# Substitutions in a minibinder designed against YciF

A proline set within a helix marks this site on the bacterial protein YciF. Around it lie leucines and many lysines, and an adjoining loop carries further basic residues.

Target sequence: MSMNSLADAFYDELRDIYHAEKQLLKALPKMAKKASSEDLANAFKEHLEETKQHVERAEKAFEETGKAARAKKCEAMAGLIEEASQEMKEDADPDVMDAMLIALAQKVEHYEIATYGTLCTWAKKLGYTSAHSLLGENLNDEEQADKKLTKLAKKKINAAAMA

The binder has 69 residues and meets the site with two helices and the loop between them.

Starting sequence: NAIAALTASDIAVMDALSAEIDEALDIEDEAPEDDYDTPNGARDQFDILIKEYLKEFEDWDVRTKKLKQ

Here is the predicted structure of the unmutated complex.
Amino acid sequence: MSMNSLADAFYDELRDIYHAEKQLLKALPKMAKKASSEDLANAFKEHLEETKQHVERAEKAFEETGKAARAKKCEAMAGLIEEASQEMKEDADPDVMDAMLIALAQKVEHYEIATYGTLCTWAKKLGYTSAHSLLGENLNDEEQADKKLTKLAKKKINAAAMA
Amino acid sequence: NAIAALTASDIAVMDALSAEIDEALDIEDEAPEDDYDTPNGARDQFDILIKEYLKEFEDWDVRTKKLKQ
């Protein structure tokens, strides 16, 4: 694909985040099963339900591009998920594992926050009003998920890992 | 040790589905345009597999909560 316009860049990046969200549909259940804290497991399950909505909204956001909703492999997310997979295999104290899971999850959220923020800015410039709204809902969800994870880390999980 | 046995069995099923989903996602990226959105095309294959995978996770979650009670 040639990157000749902002519209081309938007479509390429939307394909990328669409793939990233599909990858997260697989990763979040594994993280929820690995979490020892029930609050953390529940946070991953809640975010799984949000991620289903994110996939749906991303699919709909393609409509204003006039192009097919086609996933394109997101290497950045694949790398983050591979790191999570490797760390979940390690023999670690359950509370330390929970702290590590939060760290990995927040890296994922910040990648998505950066990406959706960029897509929202481009959608507004391109006049893609529906895409701007849909992807803005996804952005808000990711920002709230990140704040929830920070609260869990500060409340108990990191302190329990030090004990 | 019913929870440990259930978790091991469910992990094996989900791992097998996860591998199929990875293959479907690779095909989705590479599929010809005219084969992508048709019934049983690359997009539909991902949708079928991910629904199975998430159903297995939900079943595991329900069983695990009952055993913890």

All structures and binding changes described here are computed predictions, and none has been measured. Each trial modifies the parent sequence, meaning the best design up to that point, and is compared with it.

Trial 1. Variant F57E has a far lower predicted affinity for the target than the parent sequence. Binder Phe57, in the second helix, nestles among target Pro29, Ala32, Lys33, Lys45 and Leu48. With glutamate there, the binder can no longer be placed reliably. The patch probably acts as a nonpolar pocket, lined in part by the hydrocarbon stems of the lysines, where a carboxylate would be costly to bury. Phe57 is retained.

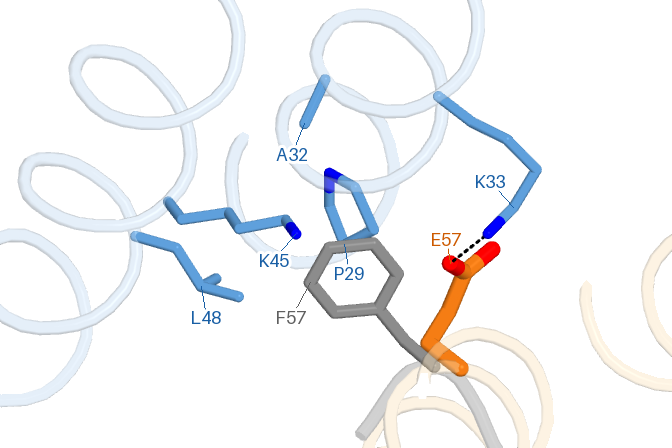
F57E is shown with the old side chain in gray, the new one in orange, and target Pro29, Ala32, Lys33, Lys45 and Leu48 in blue. Dashes in these pictures mark polar contacts in a single prediction; the text counts only contacts that most of the models share.

Trial 2. F57H is expected to weaken the complex with the target greatly. Again no dependable binding arrangement emerges. Histidine keeps an aromatic ring but is smaller and more polar than phenylalanine. Together with trial 1, this suggests that the pocket between target Pro29 and Leu48 needs hydrophobic bulk, and that a ring alone is insufficient. The parent sequence stands.

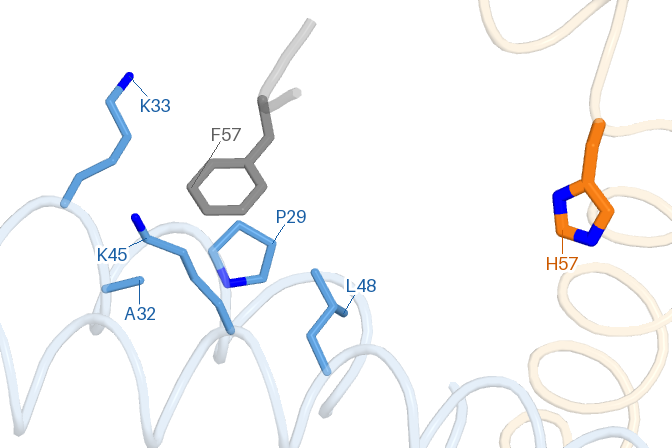
F57H is laid onto the parent's pose beside target Pro29, Ala32, Lys33, Lys45 and Leu48.

Trial 3. Taken alone, I21Q is predicted to make the binder hold the target far less tightly. Binder Ile21, in the first helix, rests against target Lys26, whereas the glutamine variant has no trustworthy placement from which to read contacts. The branched hydrocarbon of isoleucine plausibly covers the lysine stem, and may also steady the binder's own helices, in a way that a polar amide cannot. Ile21 is kept.

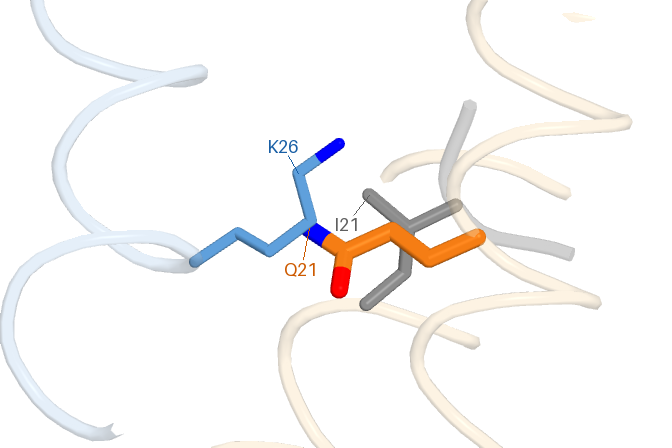
I21Q is shown with target Lys26.

Trial 4. If the binder undergoes S18P+I21N+L25Y, its complex with the target is expected to form far less readily. In the parent sequence, binder Ser18 hydrogen-bonds to target Lys26 and Lys30, Ile21 meets target Lys26, and Leu25 lies against target His19 and Lys22. The variant's position on the target is uncertain. Proline could distort the first helix, and asparagine repeats the polar change at position 21, but the three effects cannot be separated. None is carried forward.

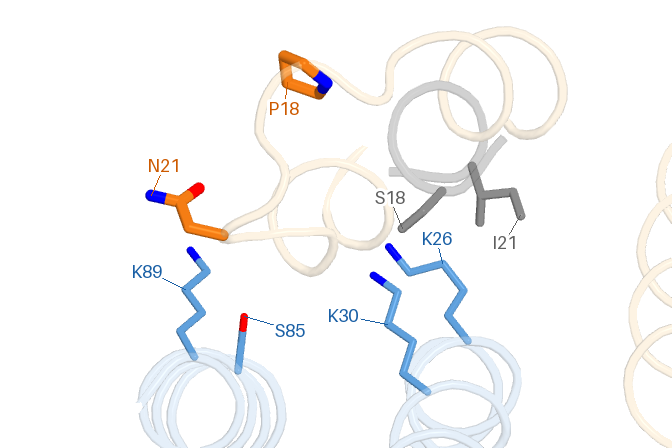
S18P and I21N are laid onto the parent's pose near target Lys26, Lys30, Ser85 and Lys89.

Trial 5. Variant L54R has a lower computed affinity than the parent sequence. Binder Leu54, in the second helix, makes a nonpolar contact with target Leu48. Arginine trades this for a salt bridge to target Glu49 and comes close to the like charge of target Lys52. The salt bridge from binder Glu58 to that lysine disappears, as does a backbone hydrogen bond between binder Ser18 and target Lys26. The new ion pair apparently fails to repay these costs, and Leu54 stays.

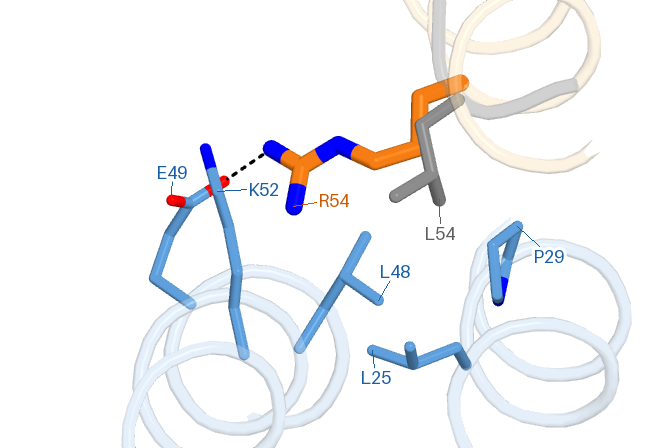
L54R is shown with target Leu25, Pro29, Leu48, Glu49 and Lys52.

Trial 6. M14F is expected to leave the strength of the complex about unchanged. Methionine and phenylalanine at this first-helix position both lean on target Lys33, so either hydrophobic side chain seems adequate. The variant loses the backbone hydrogen bond between binder Ser18 and target Lys26 and the salt bridge between binder Asp29 and target Arg15, without an evident net penalty. Met14 is retained.

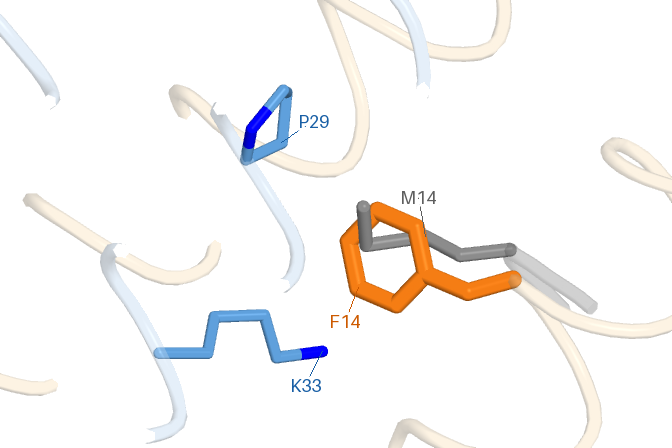
M14F is shown with target Pro29 and Lys33.

Trial 7. On its own, I11D is predicted to give tighter binding than the parent sequence. Binder Ile11, in the first helix, only grazes target Lys33, while aspartate forms salt bridges with target Lys30 and Lys33. Replacing a little-used hydrophobic group with a complementary charge probably explains the gain, which comes despite loss of the bridge between binder Glu58 and target Lys52. The I11D variant becomes the parent sequence.

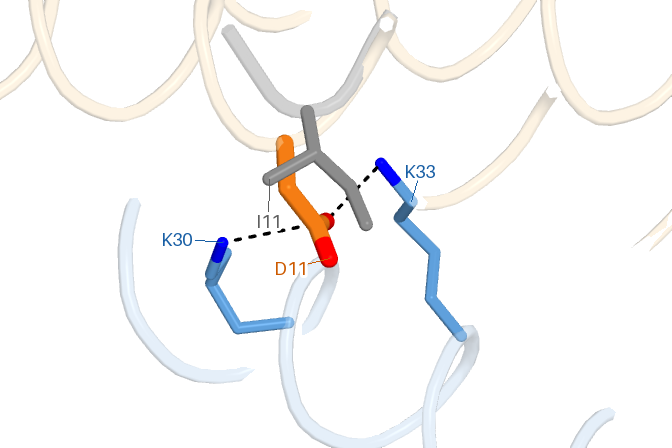
I11D is shown with target Lys30 and Lys33.

Trial 8. With L25Y+E30W+F46W, the complex is predicted to form about as readily as before. Binder position 25 shifts its contact from target Lys22 to His19. Binder Trp30 is as marginal to target Arg70 as the glutamate it replaces, and Trp46 preserves the phenylalanine's contact with target Lys22. Binder Asp29 loses its salt bridge to target Arg15. The larger rings seem to be accommodated without finding much new surface to cover, and the set is not adopted.

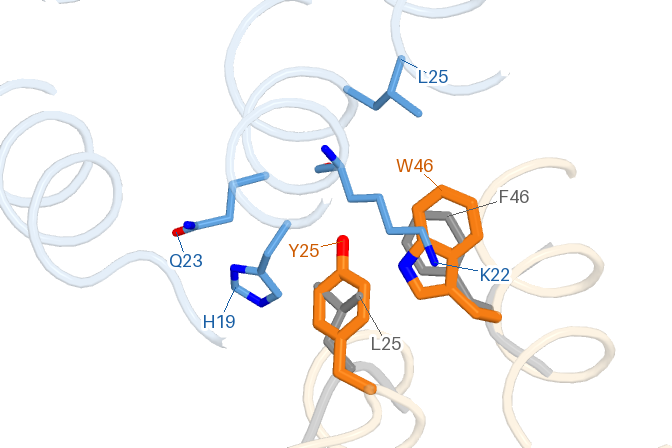
L25Y and F46W are shown with target His19, Lys22, Gln23 and Leu25.

Trial 9. Variant D10S+E28S+D29S has a higher predicted affinity than the parent sequence. All three positions lie in the first helix. Binder Ser10 hydrogen-bonds to target Lys33 in place of a salt bridge. Binder Glu28 and Asp29 give up salt bridges to target Lys22 and Arg15, respectively, along with backbone hydrogen bonds to target Arg70, and the serines only skim the surface. These thinner contacts do not explain the gain, and this trial alone credits no single substitution. All three are carried forward.

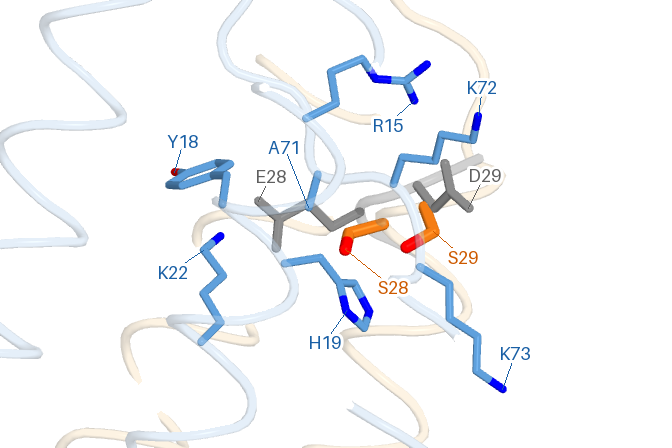
D29S and E28S are shown with target Arg15, His19, Lys22, Ala71, Lys72 and Lys73.

Trial 10. S28E is expected to strengthen the complex with the target. Where binder Ser28 hardly reaches the target loop, the restored glutamate lies against target Arg70 and Ala71, makes backbone hydrogen bonds with them, and forms a salt bridge with target Lys22. Binder Leu25 also gains contact with target His19, and binder Ser29 engages target Lys72 and the backbone of Lys73. Glutamate's length and charge appear to suit this junction of helix and loop, so the gain in trial 9 probably comes from D10S, D29S or both. This variant becomes the parent sequence.

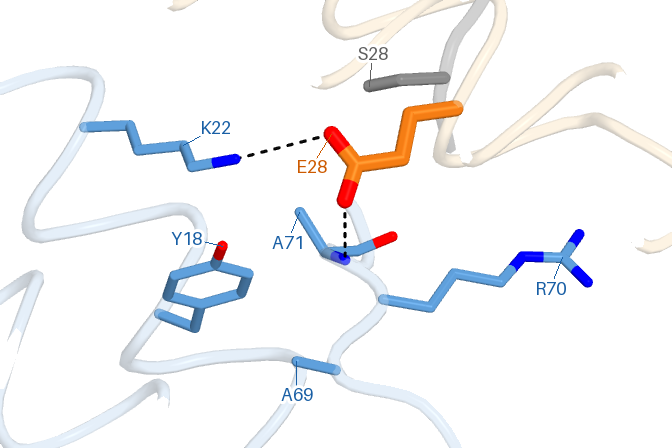
S28E is shown with target Tyr18, Lys22, Ala69, Arg70 and Ala71.

Trial 11. The D15A+S29E+F46Y variant is modelled as binding less tightly than the parent sequence. Alanine removes the salt bridge from binder Asp15 to target Lys30, and binder Asp11 loses its bridge to the same lysine. Binder Glu29 keeps the serine's loop contacts and adds a backbone hydrogen bond to target Arg70, while binder Glu28 lets go of that arginine. Binder Tyr46 hydrogen-bonds to the backbone of target Lys22 but no longer covers target Leu25. Losing the acidic partners of Lys30 is one plausible cause, though it is not isolated. The set is dropped.

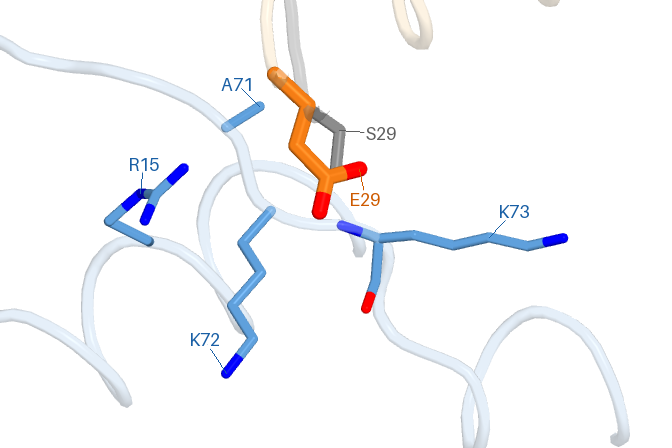
S29E is shown with target Arg15, Ala71, Lys72 and Lys73.

Trial 12. If the binder undergoes R43D, the complex is predicted to form less readily. Binder Arg43, in the second helix, hydrogen-bonds to the backbone of target Ala69. The shorter aspartate instead pairs with target Lys22 and sits near the like charge of target Glu59. Contacts around target Arg70 rearrange, and binder Glu33 gains a salt bridge to target Arg15. Repulsion and the lost link to the loop may outweigh the new ion pairs. Arg43 is kept.

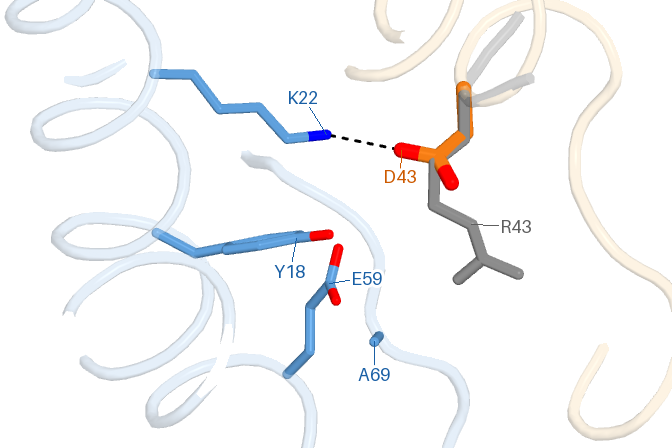
R43D is shown with target Tyr18, Lys22, Glu59 and Ala69.

Trial 13. Variant T7D has a computed affinity similar to that of the parent sequence. Both threonine and aspartate at this early position in the first helix merely brush target Lys33. The added charge is presumably too peripheral to form a steady ion pair, unlike binder Asp11 a helical turn further on. Thr7 remains.

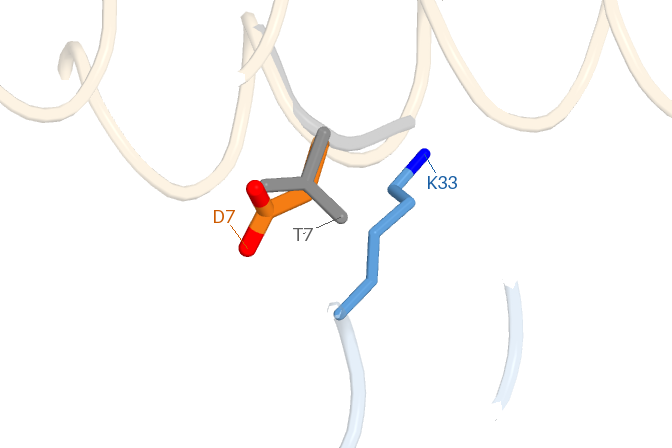
T7D is shown with target Lys33.

Trial 14. F46Q is expected to weaken the complex. Binder Phe46, in the second helix, lies across target Lys22 and Leu25, whereas glutamine offers only a hydrogen bond to the lysine. Binder Glu28 loses its salt bridge to that same residue, although binder Ser18 regains a backbone hydrogen bond with target Lys26. A polar contact seems a poor exchange for a broad nonpolar face here, and Phe46 is retained.

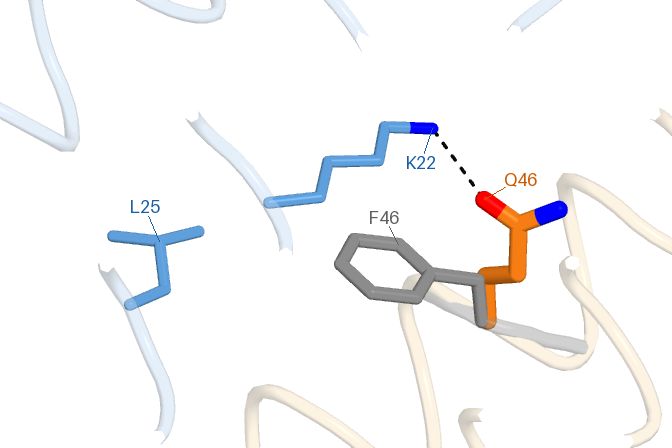
F46Q is shown with target Lys22 and Leu25.

Trial 15. The D15Q+E28K+S29E variant is predicted to bind less tightly than the parent sequence. Binder positions 11 and 15 lose their salt bridges to target Lys30. Binder Lys28 cannot pair with target Lys22 and keeps only a glancing contact with target Arg70, while binder Glu29 leaves the target loop for a salt bridge with Arg15. New contacts appear, including a hydrogen bond from binder Tyr36 to target Lys22. Poorer charge matching is a likely reason for the decline, but no single substitution can be blamed. The parent sequence stands.

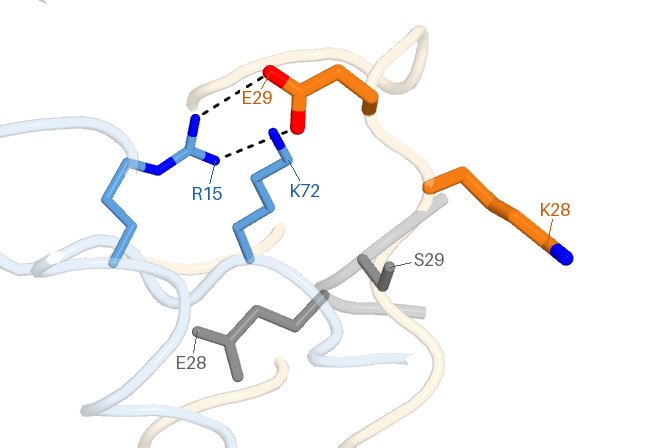
E28K and S29E are shown with target Arg15 and Lys72, with the parent binder laid onto the variant's pose.

Trial 16. With D61W, the complex is expected to form about as readily as before. Binder Asp61, late in the second helix, forms a salt bridge with target Lys45, and tryptophan instead spreads over target Ala41, Asn42 and Lys45. Binder Glu58 takes over the pairing with that lysine, and binder Lys65 engages target Glu38 and Asn42. Elsewhere, binder Leu25 and Glu28 lose close packing against target His19 and Arg70, respectively. Gains and losses appear to cancel, and Asp61 stays.

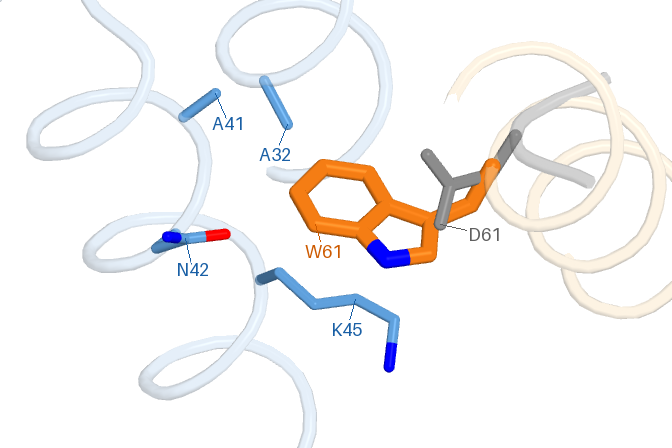
D61W is shown with target Ala32, Ala41, Asn42 and Lys45.

The best design overall is that of trial 10, which differs from the start by D10S+I11D+D29S. Its predicted binding is far stronger than that of the starting sequence, and its interface is modelled with confidence.

Final sequence: NAIAALTASSDAVMDALSAEIDEALDIESEAPEDDYDTPNGARDQFDILIKEYLKEFEDWDVRTKKLKQ

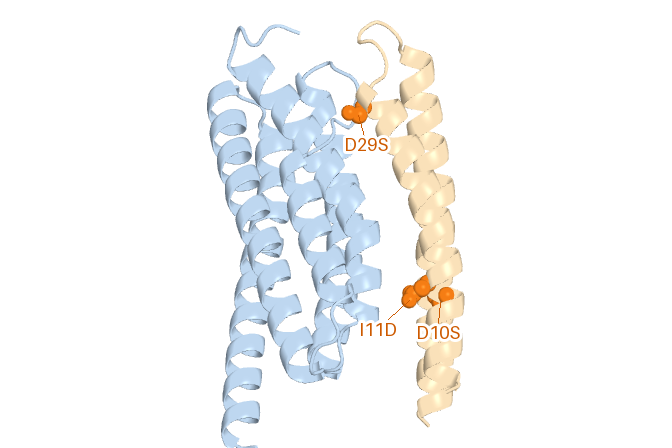
The whole final complex is shown with the target in pale blue, the binder in pale orange, and the side chains that differ from the start as orange spheres.

Against this target, the predictions favor hydrophobic anchors combined with well-placed acids. The clearest anchors are binder Phe57, in the pocket around target Pro29 and Leu48, and binder Ile21, against target Lys26. They are supported by a nonpolar aromatic ring at binder position 46, over target Lys22 and Leu25, and by leucine at position 54, beside target Leu48. The best-supported acids are binder Asp11, which pairs with target Lys30 and Lys33, and binder Glu28, which links target Lys22 to the loop. Binder Asp15 and the serines at positions 10 and 29 also appear suitable, though the evidence comes only from combined substitutions.

The predictions disfavor polar or charged replacements for the hydrophobic anchors, even where these add a hydrogen bond or salt bridge. They also prefer arginine to aspartate at binder position 43, near target Glu59, so this basic site does not welcome an acid everywhere. Extra aromatic bulk at binder positions 14 and 61, or an acid out at position 7, brings no predicted advantage.